Interviewer: The target is a Mop domain-containing protein: MRLSTRNRLPGTITEVEKGDVTAKVTLQVGDNHIVALITRESAEELGLEAGQRATALVKATDVMILTDEGAG

The starting nanobody, numbered sequentially, is: QVQLQESGGGSVQAGGSLKLSCAASGRTSNIGLIGWFRQAPGQDREFVATIIWDGDTDYADSVKGRFTISRDNAKNTGYLQMNSLKPEDTAVYYCAAQHRIPGTGIFVYEYWGQGTQVTVSS

Structure prediction before any mutation:
């Protein structure tokens, strides 16, 4: 299925780490991963678990690009 | 679980207009994406349009300028206004939806309607 918003990153949830108030969700996309911090309630209400398919949508204006030039 | 019901399909002459509706019921909180797809006989299902939670939209090139997607969050309903219809728009149109994980751009679970026929004659 091709859903066209600018940056679609389909992947698999590999970790849902629930704390008291928050949950950390890790999404594996190819050789990379994306980490999101959400409410514990959202993780529970949506039944989020490792192994589930998910897609991250990142707006072009939200992308930050770093280069090695400034490390120097 | 979310159930999607399409309506508004039918037959129309080329150049005409139709408006499709997609009503969501069930666990409709945080439906972050509503989309329309279509499938003509013998073809793969093709993307038509999407709208996400903040109103941002996207369209297939073949429908840009002719179709408009919208949503009414209070009614949990998405719409597809189809203008300047052509015979090649003839297809079964499917509504799709996904939940958004609140506070993120991550979509989970995928729901589909049963489809509504659109037929455009010359």
């Amino acid at each position: 299925m091709r859903l066209s918003t600018r940056n679609r990153l389909p992947g698999t949830i590999t970790e849902v780490e629930k704390g008291d108030v928050t949950a950390k969700v890790t999404l594996q996309v190819g050789d990379n991963h994306i980490v999101a911090l959400i409410t514990r309630e959202s993780a529970e209400e949506l039944g989020l678990e490792a192994g589930q398919r998910a897609t991250a949508l990142v707006k072009a204006t939200d992308v930050m690009i770093l280069t090695d030039e400034g490390a120097g | 679980q979310v159930q999607l019901q399409e309506s508004g399909g039918g037959s129309v002459q080329a150049g005409g207009s139709l408006k499709l509706s997609c009503a969501a019921s069930g666990r409709t909180s945080n439906i972050g994406l509503i989309g329309w797809f279509r499938q003509a006989p013998g073809q793969d299902r093709e993307f038509v349009a999407t709208i996400i939670w903040d109103g941002d939209t996207d369209y297939a090139d073949s429908v840009k300028g002719r179709f408009t997607i919208s949503r009414d969050n209070a009614k949990n309903t998405g719409y597809l206004q189809m203008n300047s219809l052509k015979p090649e728009d003839t297809a079964v149109y499917y509504c799709a939806a996904q939940h958004r994980i609140p506070g993120t751009g991550i979509f989970v679970y995928e729901y589909w309607g049963q489809g509504t026929q659109v037929t455009v004659s010359s």

Designer: All structures here are models, so every effect on binding is computed rather than measured.

Interviewer: The first round combines R27L, D54E and G105D. What do the original residues do?

Designer: Arg27 in CDR1 has no stable contact, Asp54 in CDR2 forms a salt bridge with target Lys59, and Gly105 in CDR3 makes a backbone hydrogen bond with target Leu57. The trio is predicted to weaken binding greatly. The variant cannot be placed reliably, leaving the cause open.

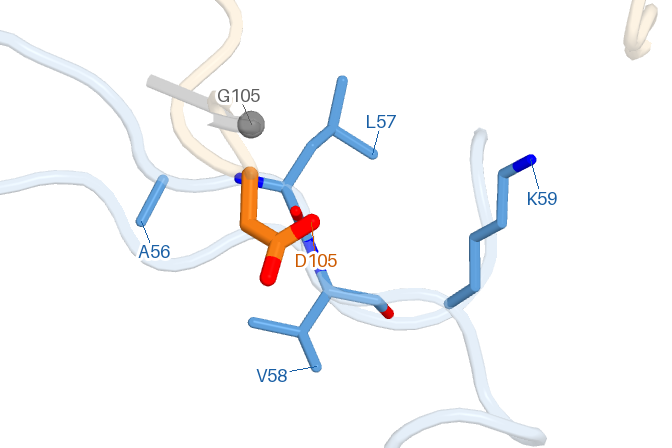
G105D overlaid on the parent pose near target Ala56 through Lys59, with the old side chain gray, the new orange and target residues blue. These views use one predicted model apiece and draw its polar contacts as dashes; the discussion ignores those that don't recur across predictions.

Interviewer: What about I52T with Y109R?

Designer: Ile52 in CDR2 grazes target Leu57. Tyr109 in CDR3 rests on target Leu46 and hydrogen-bonds to Gln52 and the backbones of Leu46 and Gly47. The pair is predicted to weaken binding. The pose is uncertain, though both swaps trade greasy surface for polarity, which may contribute.

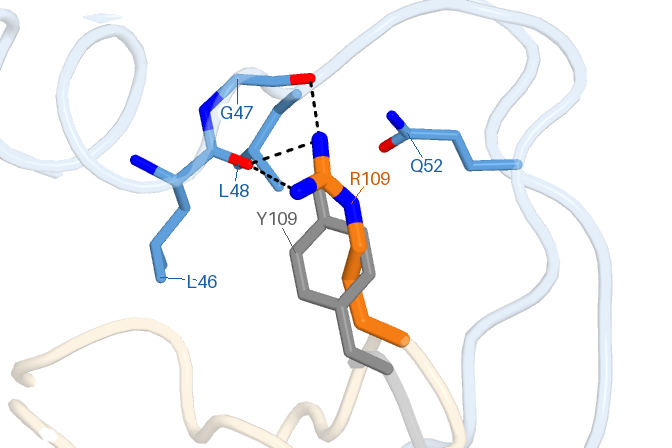
Y109R beside target Leu46, Gly47, Leu48 and Gln52.

Interviewer: And H99Y, R100I and F107Y, all in CDR3?

Designer: His99 leans on target Leu46, which Arg100 only brushes. Phe107 covers target Leu57 and pairs its backbone with Thr55. Weaker binding is predicted, with no dependable model to single out a swap.

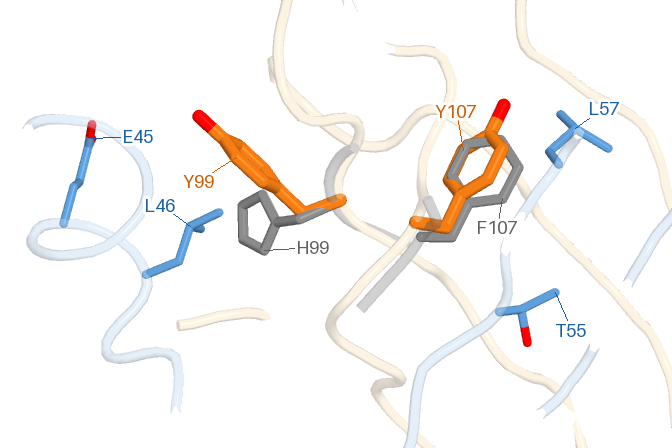
F107Y and H99Y with target Glu45, Leu46, Thr55 and Leu57.

Interviewer: How do D58S, R100S and P102T fare?

Designer: Asp58 in CDR2 touches target Ser4 and hydrogen-bonds to it and the Thr5 backbone. In CDR3, Arg100 skims target Leu46 and Pro102 meets Ser42. These swaps are predicted to weaken binding. The new contacts are unclear, but losing proline could loosen the loop.

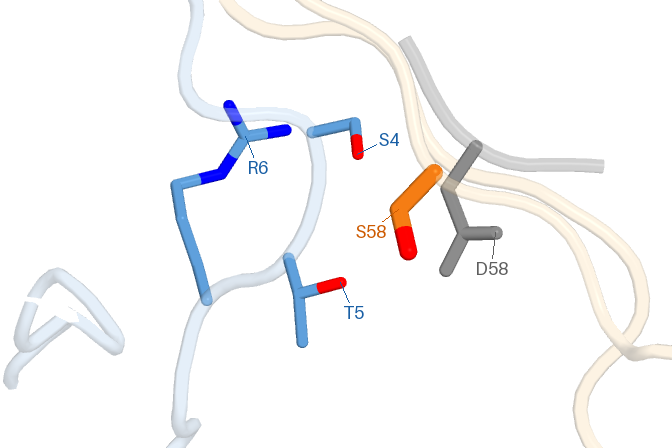
D58S near target Ser4, Thr5 and Arg6.

Interviewer: What happens with F107W alone?

Designer: It enlarges the ring lying on target Leu57, beside the backbone bond to Thr55. Binding is predicted to weaken. No trustworthy pose emerges, though tryptophan may be too bulky against this strand.

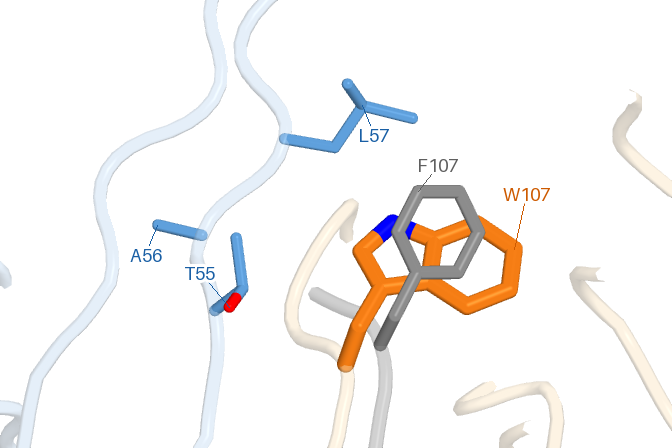
F107W with target Thr55, Ala56 and Leu57.

Interviewer: Next come I101L, G103D and V108I in CDR3.

Designer: Ile101 nestles among target Ile38, Leu46 and Leu48, Val108 sits against target Leu48 and Ala54, and Gly103 has no lasting contact. The set is predicted to weaken binding. With the placement unresolved, I cannot separate a poorer hydrophobic fit from the cost of replacing a flexible glycine.

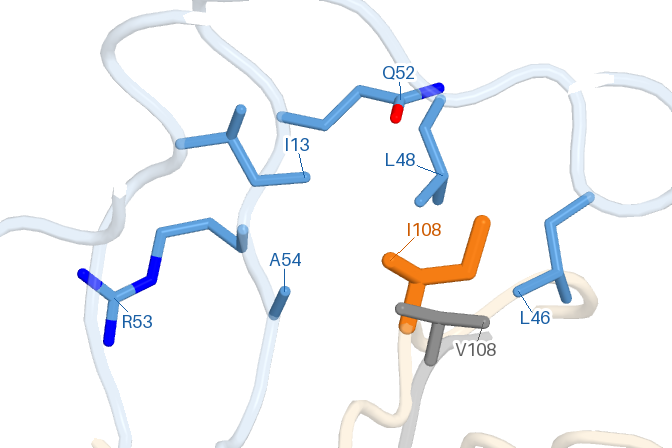
V108I near target Leu46, Leu48, Gln52 and Ala54.

Interviewer: And V108P with Y109S?

Designer: Val108 contacts target Leu48 and Ala54, while Tyr109 supplies packing and hydrogen bonds around target Leu46, Gly47 and Gln52. Much weaker binding is predicted. There is no reliable pose, but proline restricts the backbone and could disturb the neighboring pairing with target Thr55.

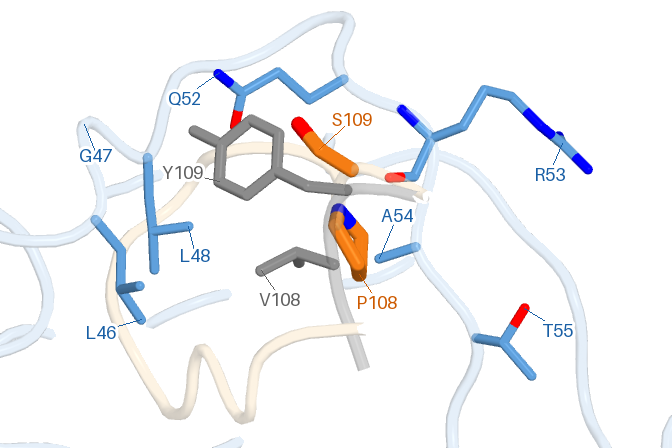
Y109S and V108P overlaid on the parent pose, near target Leu46, Leu48, Gln52 and Ala54.

Interviewer: What do S29K, F107I and Y109G do?

Designer: Ser29 in CDR1 has no regular partner. Phe107 engages target Thr55 and Leu57, and Tyr109 engages target Leu46, Gly47 and Gln52. The combination is predicted to strengthen binding and becomes the parent sequence.

Lys29 forms a salt bridge with target Glu45. Ile107 keeps the backbone bond and lies against both target Thr55 and Leu57, while binder Trp53 also reaches Leu57. Gly109 gives up the tyrosine's contacts, and framework Phe37 and Phe47 leave target Leu3. The new charge pair and strand packing may outweigh those losses, but this round cannot divide the credit.

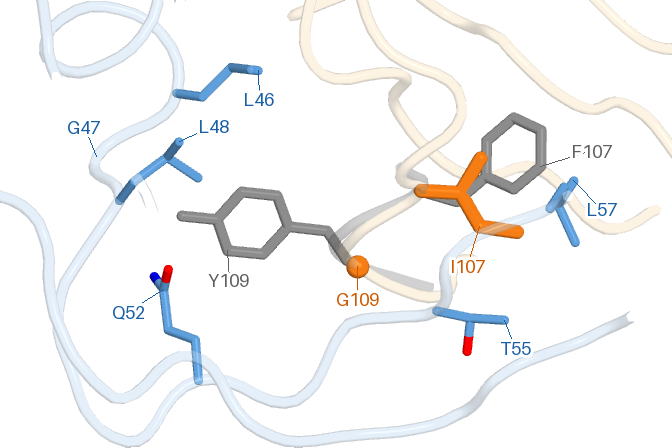
F107I and Y109G with target Leu46, Gln52, Thr55 and Leu57.

Interviewer: On that parent, what about I101Q and T104F?

Designer: Ile101 occupies the patch of target Ile38, Leu46 and Leu48, and nearby Thr104 lightly touches target Ala36 and Ile38. The pair is predicted to weaken binding sharply. The geometry is uncertain, but a polar amide would suit that greasy patch poorly, and phenylalanine might crowd its edge.

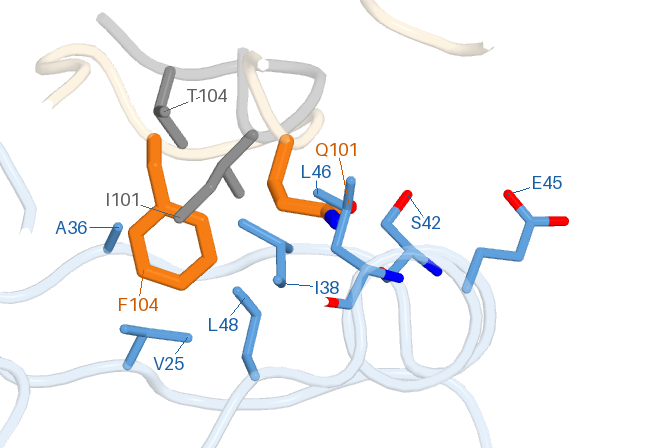
I101Q and T104F overlaid on the parent pose, near target Ala36, Ile38, Leu46 and Leu48.

Interviewer: And T50M, D54E and I106Q?

Designer: In CDR2, Thr50 grazes target Leu3 and Asp54 pairs with Lys59. Ile106 in CDR3 rests on target Ala56. A large loss of binding is predicted, without a credible pose. Burying glutamine could be costly. D54E also appears in the first round, but never alone, so its role stays uncertain.

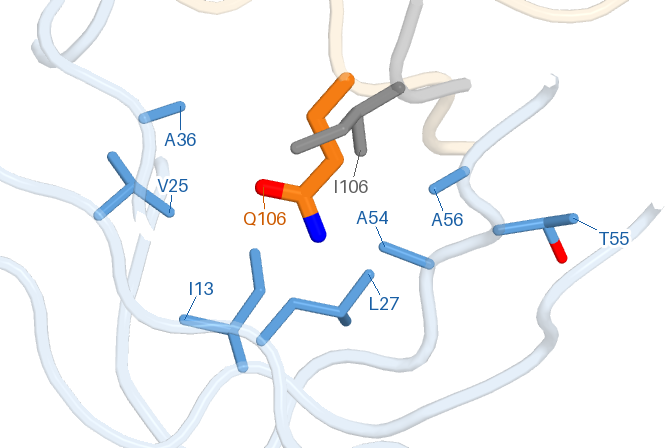
I106Q overlaid on the parent pose, near target Val25, Ala36, Ala54 and Ala56.

Interviewer: How about I101L with G105S?

Designer: Ile101 touches target Ile38, Leu46 and Leu48, and Gly105 bonds to the target's Leu57 backbone. These swaps are predicted to weaken binding. Ser105 keeps that bond and adds another, but Leu101 retains only target Leu48. Isoleucine's branching probably fits the patch better, although the swaps are not separated.

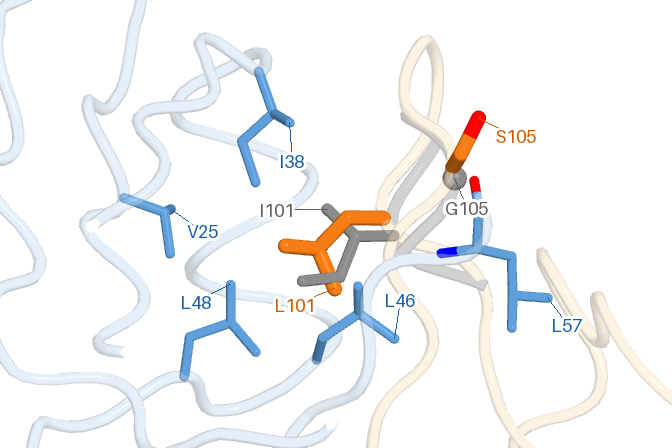
I101L and G105S with target Ile38, Leu46, Leu48 and Leu57.

Interviewer: What does T50A do by itself?

Designer: Thr50 in CDR2 has only a glancing contact with target Leu3. Trimming it is predicted to strengthen binding, so Ala50 joins the parent sequence. Alanine makes no steady contact, and binder Asp54 loses its salt bridge with target Lys59. Those changes don't explain the gain, though a smaller residue may let CDR2 settle differently.

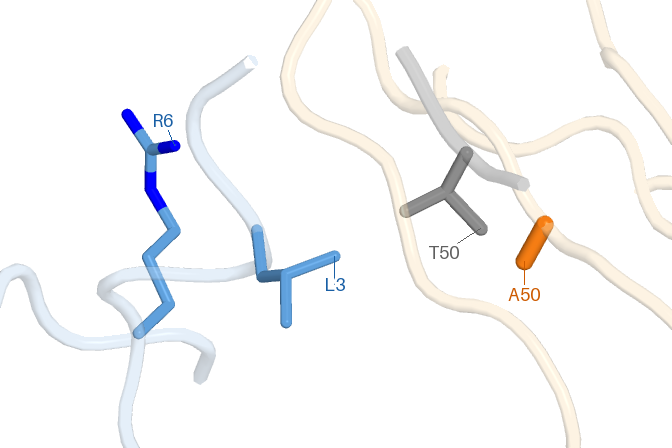
T50A near target Leu3 and Arg6.

Interviewer: And Y59W?

Designer: Tyr59 in CDR2 has no consistent contact with the target. Predicted binding is essentially unchanged, and the parent sequence keeps tyrosine. Trp59 finds no partner either, and a new hydrogen bond from binder Asp58 to the target's Leu3 backbone brings no evident benefit.

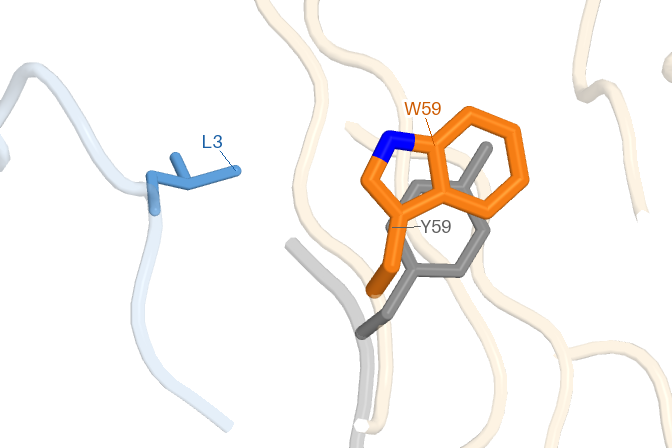
Y59W near target Leu3.

Interviewer: What about R100S on its own?

Designer: Arg100 in CDR3 just brushes target Leu46. The swap is predicted to weaken binding. Ser100 brushes the same residue, but binder Ile52 loses contact with target Arg6. The effect may be indirect, perhaps through how the loops are held.

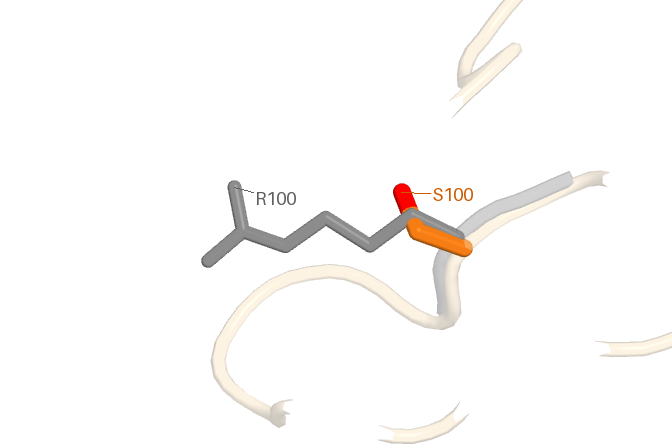
R100S, with no target residue close enough to be drawn.

Interviewer: Now take D54L, D56Y and T57V in CDR2.

Designer: In this parent, Asp54 and Asp56 both form salt bridges with target Arg6. Asp56 also bonds to the target's Thr5 backbone, and Thr57 skims Leu3 and Ser4. The trio is predicted to weaken binding substantially. Leu54 and Val57 have no stable contacts, Tyr56 lies against target Lys59, and binder Ile52 leaves Arg6. Removing both acidic partners of that arginine is the likeliest cause.

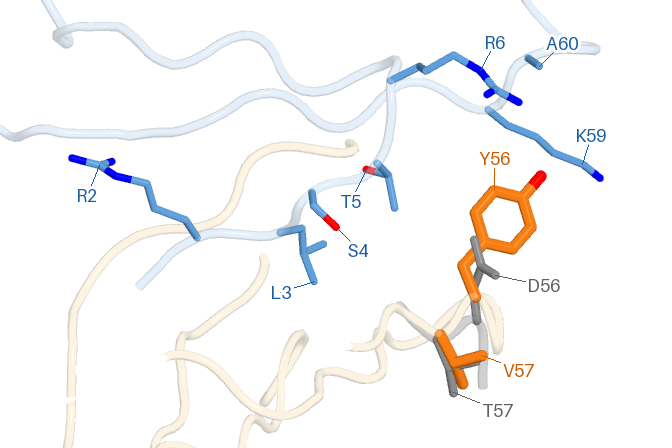
D56Y and T57V near target Leu3, Ser4, Thr5, Arg6 and Lys59.

Interviewer: What happens with I107F, which restores the original residue?

Designer: Ile107 sits against target Thr55 and Leu57, with a backbone bond to Thr55. The reversal is predicted to weaken binding greatly. Phe107 keeps the bond and the Leu57 contact but loses the Thr55 packing. Binder Trp53 also leaves Leu57, while framework Phe37 gains target Met1. This isolates isoleucine's advantage in this parent, probably because its compact shape fits the strand and leaves room for Trp53.

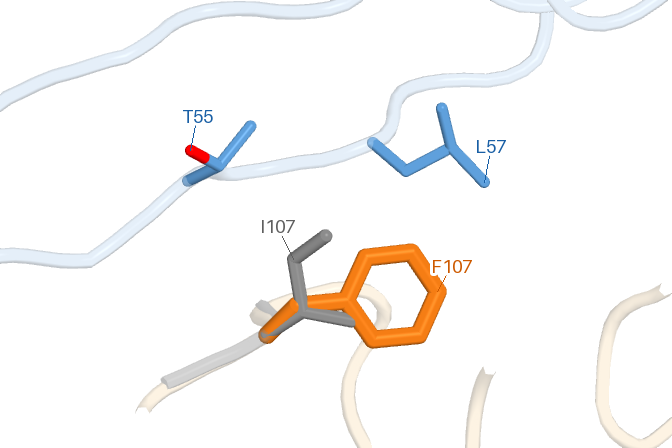
I107F with target Thr55 and Leu57.

Interviewer: And R27L with G105D?

Designer: Arg27 in CDR1 now hydrogen-bonds to the target's Glu45 backbone, and Gly105 in CDR3 to its Leu57 backbone. The pair is predicted to strengthen binding and enters the parent sequence.

Leu27 only grazes target Glu45 and Leu46. Asp105 keeps the backbone bond and forms a salt bridge with target Arg6, which binder Asp56 gives up. That new bridge may help despite two close like-charge pairs, binder Asp105 with target Asp62 and binder Lys64 with target Arg2. Neither swap is tested alone. Both appear in the first round, so D54E or the different parent presumably accounts for the contrast.

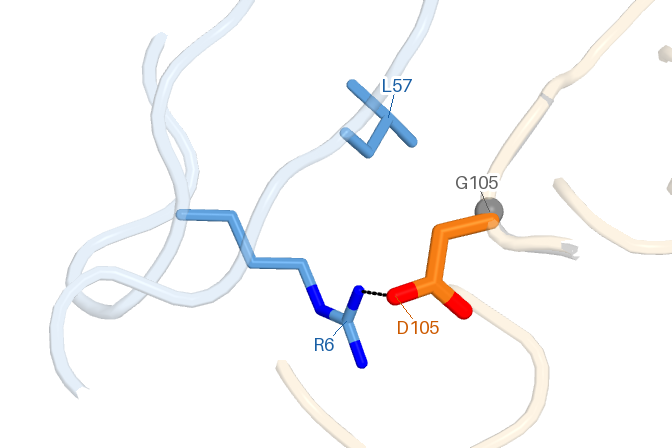
G105D with target Arg6 and Leu57.

Interviewer: What about D58F?

Designer: Asp58 in CDR2 now lies against target Arg2 and Leu3 and hydrogen-bonds to the Arg2 backbone. The swap is predicted to weaken binding. Phe58 moves onto target Arg6, while binder Ala50 loses target Met1 and binder Ile52 loses Leu3. Binder Asp56 regains its Arg6 bridge and Lys64 moves away from target Arg2, but these apparently cannot offset the looser hold on the target's N-terminus.

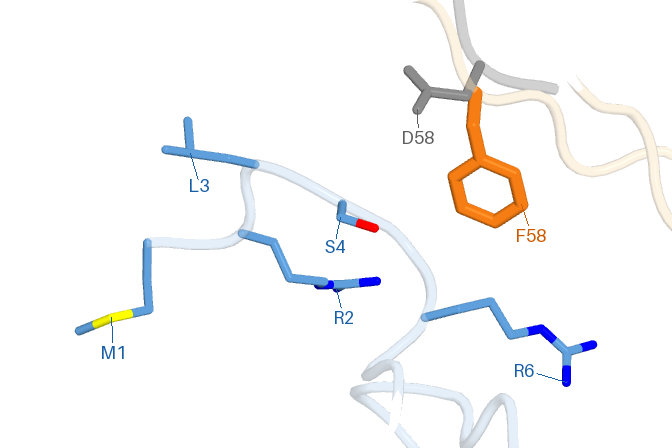
D58F near target Met1, Arg2, Leu3 and Arg6.

Interviewer: Which design comes out best overall?

Designer: The one carrying R27L, S29K, T50A, G105D, F107I and Y109G. It is predicted to bind far more strongly than the start, with moderate confidence in the modeled interface. Its sequence is: QVQLQESGGGSVQAGGSLKLSCAASGLTKNIGLIGWFRQAPGQDREFVAAIIWDGDTDYADSVKGRFTISRDNAKNTGYLQMNSLKPEDTAVYYCAAQHRIPGTDIIVGEYWGQGTQVTVSS

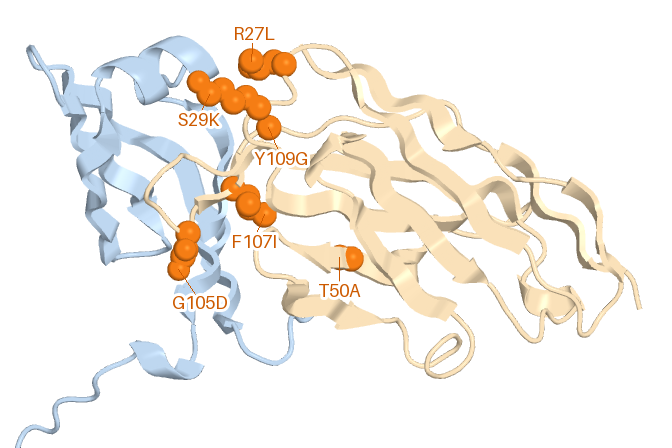
The final complex, with the target pale blue, the binder pale orange and side chains that differ from the start as orange spheres.

Interviewer: So what does this target want from a binder?

Designer: The predictions favor a CDR3 that pairs with a target strand, through backbone bonds from binder positions 105 and 107 to Leu57 and Thr55. Branched hydrophobic side chains surround that pairing: Ile101 on target Ile38, Leu46 and Leu48, Ile106 on Ala56, and Val108 on Leu48 and Ala54. Isoleucine at 107 has the clearest support, with binder Trp53 sharing target Leu57.

They also favor complementary charges, with binder Asp54 and Asp105 facing target Arg6 and binder Lys29 facing Glu45, though that evidence comes from combined swaps. Near the target's N-terminus, they prefer a small residue at binder position 50 and aspartate at 58. Binder Arg100 is worth keeping despite its slight contact.

The models argue against aromatic rings at binder positions 58 and 107. More tentatively, they argue against polar residues at 101 and 106, proline at 108, and stripping CDR2 of the acids near target Arg6.